# Design review: a minibinder against an Elusimicrobiota AAA family ATPase

The target is an AAA family ATPase from an Elusimicrobiota bacterium, possibly a single domain of it.

Target sequence: MRDSRLIFIMGKRGSGKSLTATLFALFYKIKGFKVYSNMQRLKLADGHIKDYNKHFWDDNDNSPKVLIIDEAQKDLDSRRAMSDDNIGYTNIIAQSRKNNLDIIITSTRYHNIDVRVRDIVDYYILPHFNKKNNILTLYYYDDSQELTKIKNYHIPNWLFNLYDTTEKILPDTFERDNNEK

The site combines a hydrophobic helical surface, including L23, F27, I30 and W158, with strands bearing Y123, Y140 and Y153. Basic residues, among them R5, K29, K31, K149 and K151, lie alongside.

Starting binder, 94 residues: NKKEDKKKIKVAKKALKTAKKTLGGKFKNGDDDDDDDDFFFDDDDDMDAMFLYLVKKLEKVLKKLDKGDFDEEDYSENADSAYSYAMTIKLILQ

The two are predicted to dock like this:
Amino acid sequence: MRDSRLIFIMGKRGSGKSLTATLFALFYKIKGFKVYSNMQRLKLADGHIKDYNKHFWDDNDNSPKVLIIDEAQKDLDSRRAMSDDNIGYTNIIAQSRKNNLDIIITSTRYHNIDVRVRDIVDYYILPHFNKKNNILTLYYYDDSQELTKIKNYHIPNWLFNLYDTTEKILPDTFERDNNEK
Amino acid sequence: NKKEDKKKIKVAKKALKTAKKTLGGKFKNGDDDDDDDDFFFDDDDDMDAMFLYLVKKLEKVLKKLDKGDFDEEDYSENADSAYSYAMTIKLILQ
């Protein structure tokens, strides 16, 4: 029996949050997980979600799963705690351990995320993406907000194919697509 | 059911052949080092190693399927796993 994880990726626009989420989706796919995400352009996803009040996998499916919620400040904003989307997300997250469900959240804003979600975060990751050399640096913080690990990844261009199969995604294009014009 | 599983395995075997061609001499058949409780690769920043590991995972599942020592439900689960690895490989290579 493994413990389910909640990972919070945070940082400014352009820091590499969605790129980090895509990298982690690849890690999870390699480990045999089913990937669900609101990132509609994430081609790695086994299911794309648009309505968080709908059930999007079989209750009898005990396979390991990861749910990736990009730009969670839009759906899990504490200022809108009573919205149907926020209630649906919060219920899924609160029951993640029962459902063999890992969760990845990206957000530009820590304090706007519902406290019920923040209270169960296992890891905080602050990414920094250097577009000049394609190095993604991940700063890991524990639940006491102490730096515990630094990881560096040289990101190949093929990683961007996992996000959008209709055109190659360069770091700038990737960030522009995620910023919702 | 059984026809869908066979189709998935056929797609997966094709993807494995393509991936082996792309890897060339970097791929070694029968590598069984798969102790991978860590979901995040350690300090290895070589993304080609991640692709190699994915291809090895696909090969391992296909070897299990070739042995055929499963009940029907377990066989379908492994066929789904092989298909999932194959689709991931195809996305990387396109």

The binder initially meets the site with an acidic loop containing F39, F40 and F41, and with helices 2 and 3. All structures and outcomes here are computed predictions, not measurements. Each round mutates the incumbent, the best design so far.

## Round 1

According to the model, D to S at position 42 with Y to R at position 85 likely diminishes binding. Loop residue 42 trades its salt bridge with target K151 for a backbone hydrogen bond. In helix 3, residue 85 keeps its hydrogen bond to the backbone of target I30 but stops packing there. Either loss could be responsible, and neither mutation is kept.

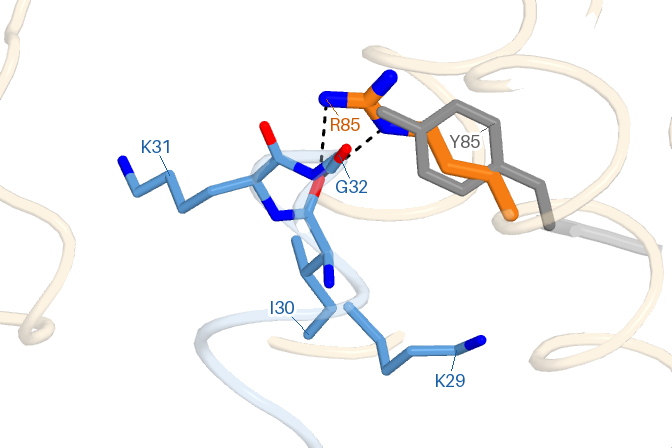
Y to R at position 85 near target K29, I30, K31 and G32, with the old side chain gray, the new orange and target residues blue. The close-ups each come from a single predicted structure, whose polar contacts are dashed; a bond that most other predictions lack is treated as absent in the text.

## Round 2

Y to F at position 85 has a roughly neutral influence on predicted binding. Removing the hydroxyl removes the hydrogen bond, but the ring lies against target I30 and G32, suggesting that this bond is dispensable. The starting design remains the incumbent.

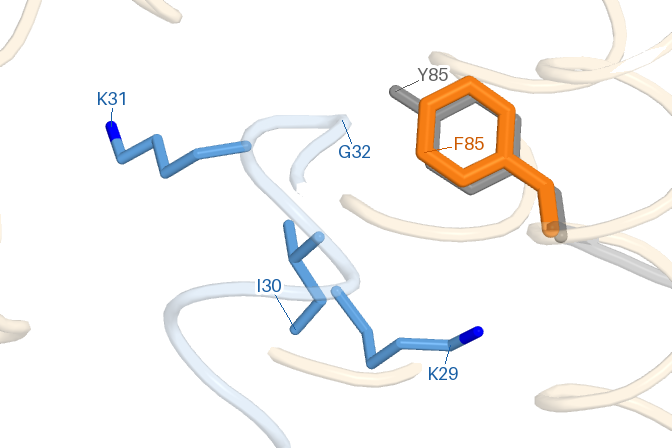
Y to F at position 85, with target K29, I30, K31 and G32.

## Round 3

Under D to E at position 44 and Y to R at position 53, predicted affinity moves upward. Loop residue 44 only grazes the target, at Y153 before and K151 after. In helix 2, R53 preserves packing against target I30, although its charge approaches the similarly charged target K31.

The binder loop also changes partners: F41 and D43 gain backbone hydrogen bonds to target K149 and K151 respectively, while F41 loses its bond to target Y153 and D42 its salt bridge. This rearrangement may help, but neither mutation can be credited alone. Both are carried forward.

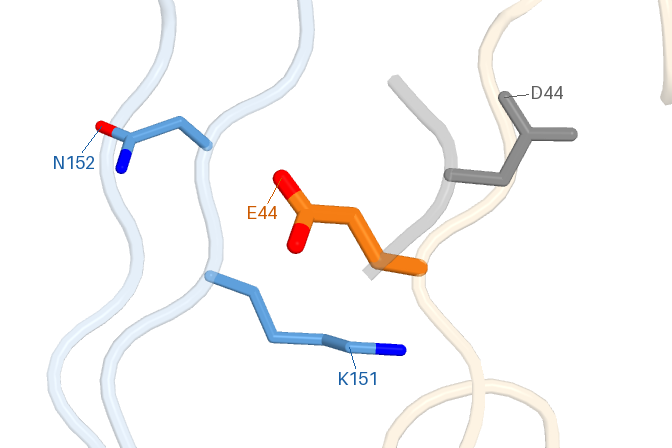
D to E at position 44, with target K151 and N152.

## Round 4

One would expect the variant with F to W at position 39 and F to Y at position 41 to bind about as tightly as the incumbent. Residue 39 gives up packing on target Y28, and residue 41 on target Y123 and Y140, leaving only glancing contacts. Binder F40 picks up target Y123, perhaps compensating. Neither mutation is kept.

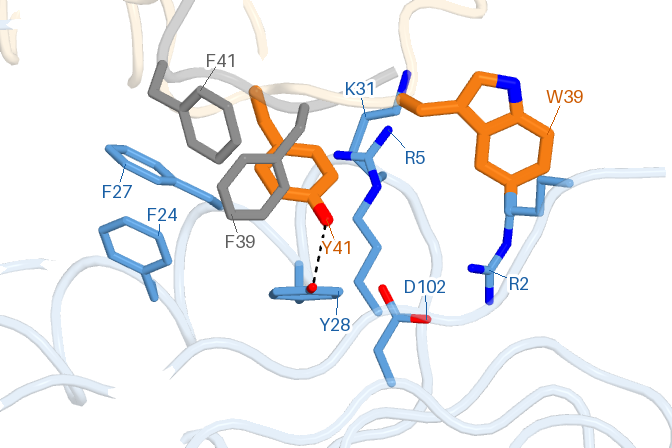
F to W at position 39 and F to Y at position 41, with target residues including R5, F27, Y28 and K31.

## Round 5

The model indicates that R to I at position 53 with K to E at position 57 likely diminishes binding greatly. Both original helix 2 residues meet target I30, K57 only lightly. The variant cannot be placed reliably, so its contacts offer no explanation. Making an already acidic binder more negative is one possible cause. The incumbent stands.

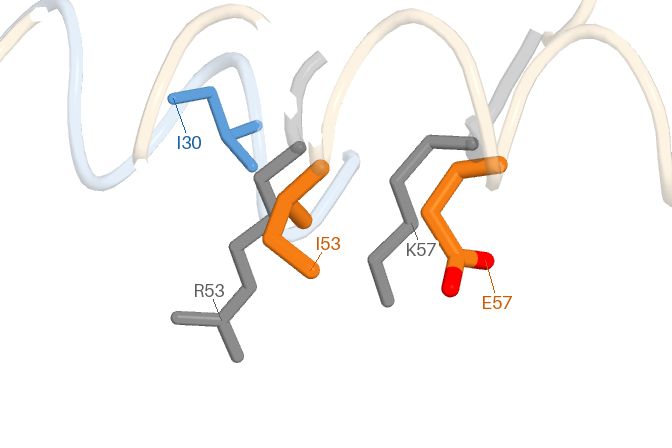
R to I at position 53 and K to E at position 57, overlaid on the earlier pose beside target I30.

## Round 6

M to K at position 47 with S to V at position 84 is predicted to strongly disfavor binding. In the incumbent, M47 nestles against target L23, P156 and W158, and S84 hydrogen bonds to target K29. The variant has no dependable pose and is dropped. A charge in a hydrophobic patch and a lost hydroxyl are both plausible costs.

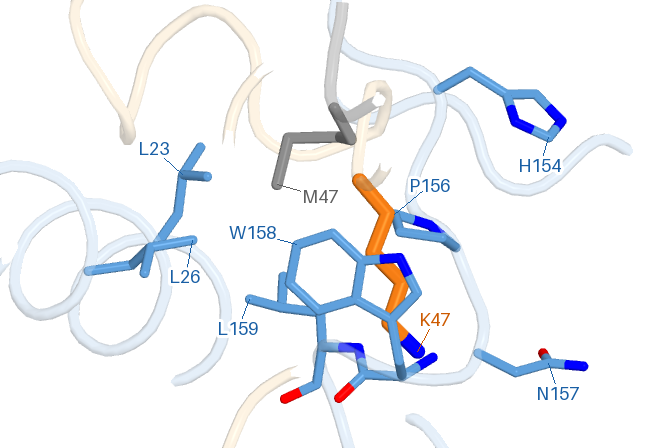
M to K at position 47, overlaid on the earlier pose near target L23, P156 and W158.

## Round 7

Under K to V at position 57, computed affinity hardly moves, and the incumbent stays. Either side chain merely brushes target I30, and binder Y85 shifts from target I30 to K29 without evident cost. Losing this lysine therefore seems insufficient to explain round 5.

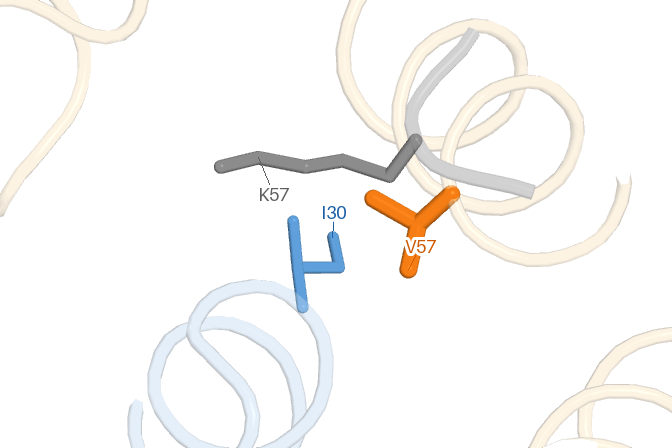
K to V at position 57, with target I30.

## Round 8

With R to W at position 53, one would expect weaker binding than the incumbent's. Tryptophan still contacts target I30 and removes the like-charge pairing with target K31, yet the loop's backbone bonds gained in round 3 disappear. Both aromatics tried here accompany a bond from binder F41 to target Y153, so arginine may act indirectly through loop placement. R53 stays.

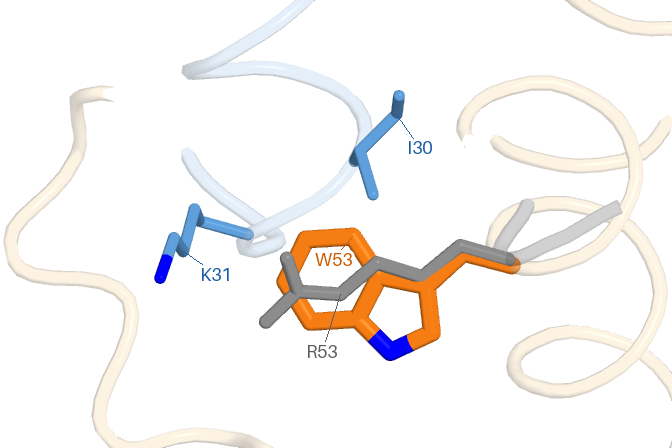
R to W at position 53, with target I30 and K31.

## Round 9

From what the model says, L to Q at position 54 likely diminishes binding severely. This helix 2 leucine rests on target I30, whereas the variant finds no convincing placement. A polar amide is probably a poor substitute in that hydrophobic contact, and L54 is retained.

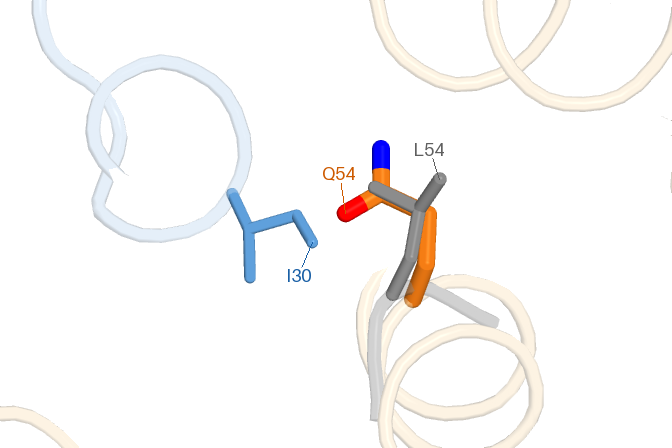
L to Q at position 54, with target I30.

## Round 10

D to P at position 42 with I to Y at position 92 strongly disfavors modelled binding. D42 only skims target K149 and K151, while proline packs against target F27 and Y153 and forms a backbone bond to K151. Residue 92 meets target W158 either way.

However, binder F40 loses target F27, and binder F41 loses its backbone bond to target K149. Proline may distort the loop, or tyrosine may crowd helix 3. Both are discarded.

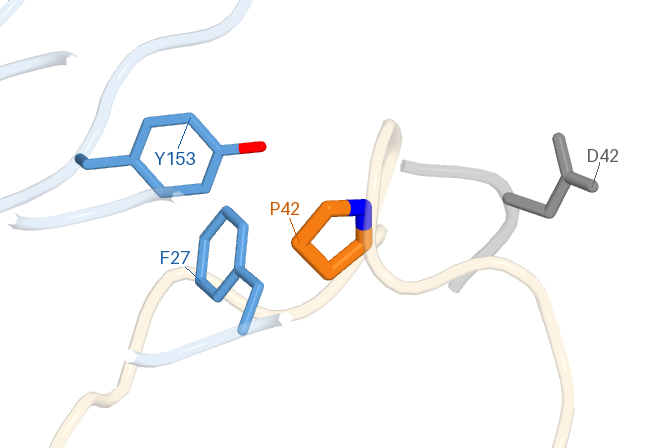
D to P at position 42 near target F27 and Y153, with the old binder overlaid on the new pose.

## Round 11

Under D to T at position 45, predicted affinity rises. The loop aspartate scarcely reaches target Y153, whereas threonine lies along target K151, N152 and Y153 and hydrogen bonds to the N152 backbone. Its methyl and hydroxyl groups appear well suited to a strand offering both packing and polar partners. Binder F39 and F40 also gain backbone bonds to target K151 and Y140 respectively. This variant becomes the incumbent.

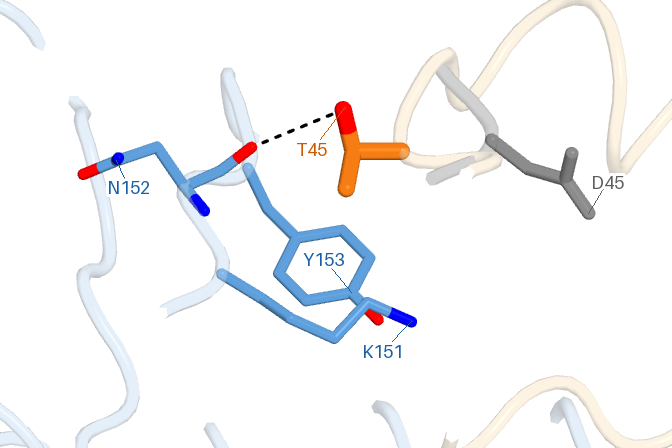
D to T at position 45, with target K151, N152 and Y153.

## Round 12

The variant with M to I at position 50 is expected to bind about as tightly as the incumbent. Both side chains reach target F27 from helix 2, suggesting that this hydrophobic contact tolerates a different shape. M50 stays.

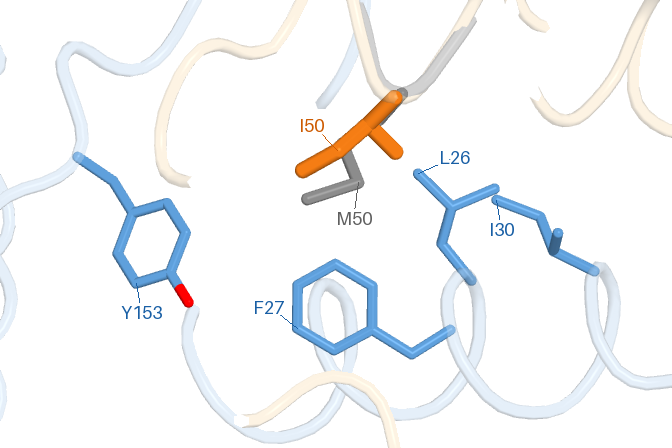
M to I at position 50, with target L26, F27, I30 and Y153.

## Round 13

By the model's account, F to E at position 41 likely has little effect on binding. The ring's packing against target R5, Y123, Y140 and K149 gives way to a hydrogen bond with Y123 and a salt bridge with K149. This basic, tyrosine-rich patch apparently accepts either chemistry. The incumbent is unchanged.

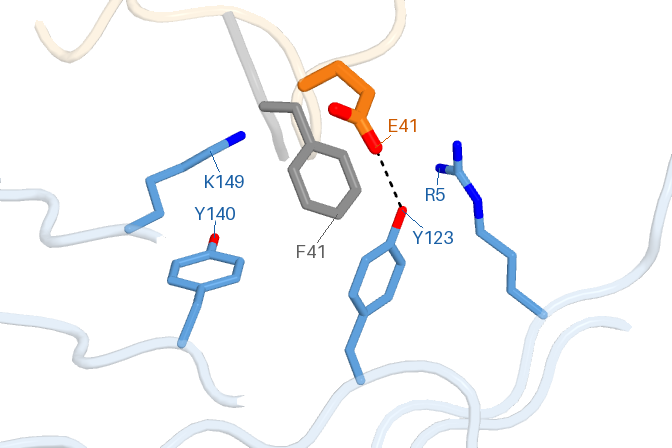
F to E at position 41, with target R5, Y123, Y140 and K149.

## Round 14

S to D at position 84 is about neutral for predicted binding and is not kept. The hydrogen bond to target K29 becomes a salt bridge, but the new carboxylate also approaches target D46. Attraction and repulsion may cancel.

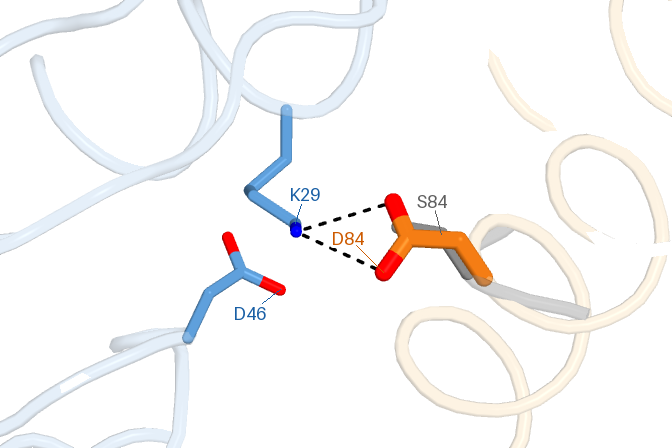
S to D at position 84, with target K29 and D46.

## Round 15

Under L to F at position 54 and Q to V at position 94, modelled affinity falls sharply. Residue 54 extends its contact from target I30 to L26 and K29, while residue 94 loses target N161. The binder loop also loses bonds to target K31 and R5. The larger ring might displace the binder, but the two mutations are not separated, and both are dropped.

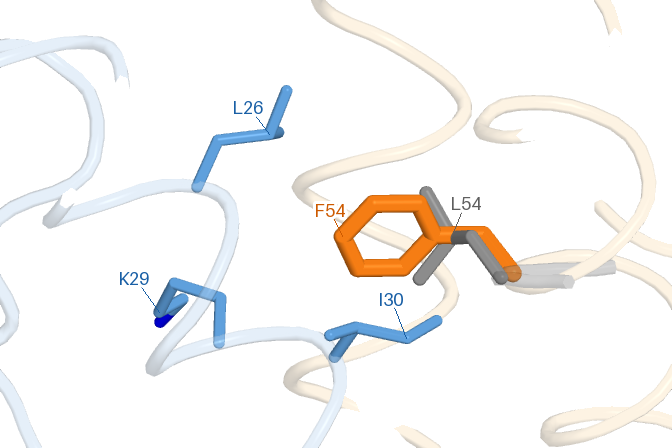
L to F at position 54, with target L26, K29 and I30.

## Round 16

One would expect M to L at position 47 to give weaker binding than the incumbent's. Leucine keeps target L23 and P156 and adds F27 and Y153, but loses W158. Methionine's longer, unbranched chain may supply reach that hydrophobicity alone cannot. M47 stays.

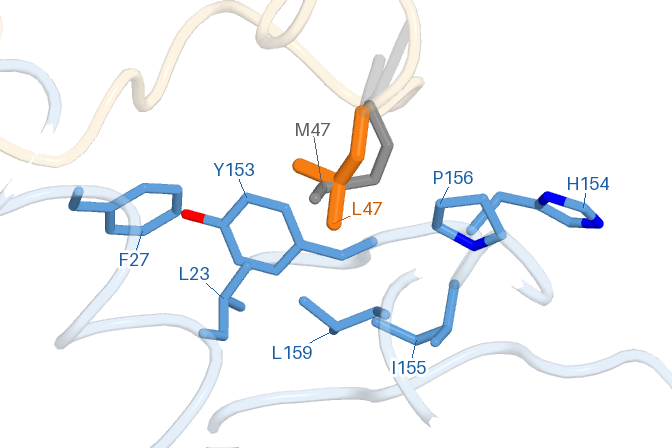
M to L at position 47, with target residues including L23, F27, Y153 and P156.

## Round 17

The model suggests that F to W at position 40 with T to F at position 45 greatly diminishes binding. Residue 40 keeps target F27 and Y28 but exchanges I7 and F24 for K31. Residue 45 loses its strand packing and its bond to target N152. Either replacement may be too bulky for its place, and neither is kept.

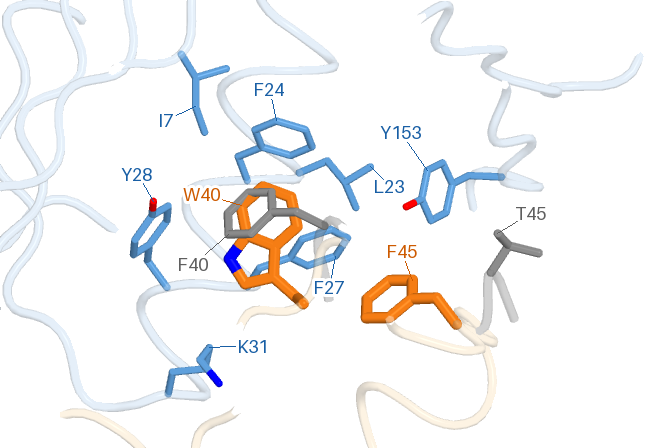
F to W at position 40 and T to F at position 45, with target residues including I7, F24, F27 and Y153.

## Round 18

K to N at position 28 has essentially no influence on predicted binding. Neither side chain at this binder loop position makes lasting contact with the target, and the incumbent stands.

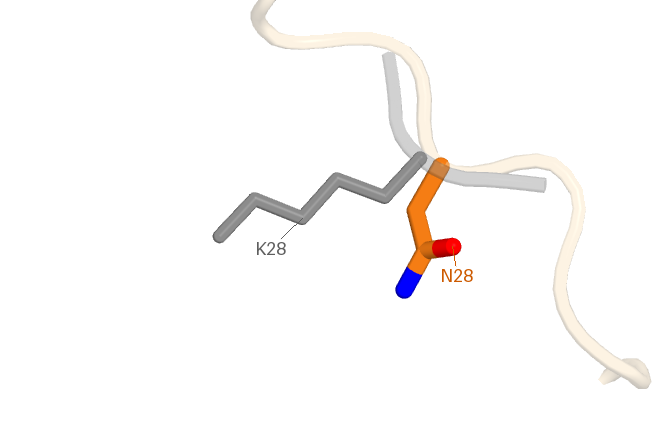
K to N at position 28, with no target residue close enough to draw.

## The resulting design

The best design carries D to E at position 44, D to T at position 45 and Y to R at position 53. It is predicted to bind far better than the start, with a confidently modelled interface.

Final sequence: NKKEDKKKIKVAKKALKTAKKTLGGKFKNGDDDDDDDDFFFDDETDMDAMFLRLVKKLEKVLKKLDKGDFDEEDYSENADSAYSYAMTIKLILQ

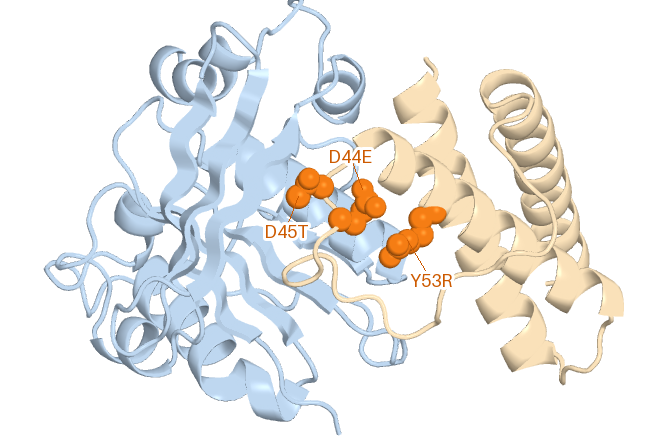
The final complex, with the target pale blue, the binder pale orange and side chains that differ from the start as orange spheres.

## What this target wants

The predictions favor a binder loop that hydrogen bonds along the target strands, with threonine at 45 against target N152 and phenylalanine at 40 against target I7 and F24. In helix 2, they favor methionine at 47 reaching target W158, leucine at 54 on target I30, and arginine over tryptophan at 53. Helix 3 adds a polar residue at 84, an aromatic at 85 and isoleucine at 92. Positions 39, 41, 50 and 57 tolerate the alternatives tried.

The clearest substitutions to avoid are glutamine at 54, leucine at 47 and tryptophan at 53. Lysine at 47, proline at 42, isoleucine at 53 with glutamate at 57, and bulkier aromatics at 40, 45, 54 or 92 are also suspect, though tested only in pairs. A new local contact need not improve predicted binding, particularly when the loop loses contacts elsewhere.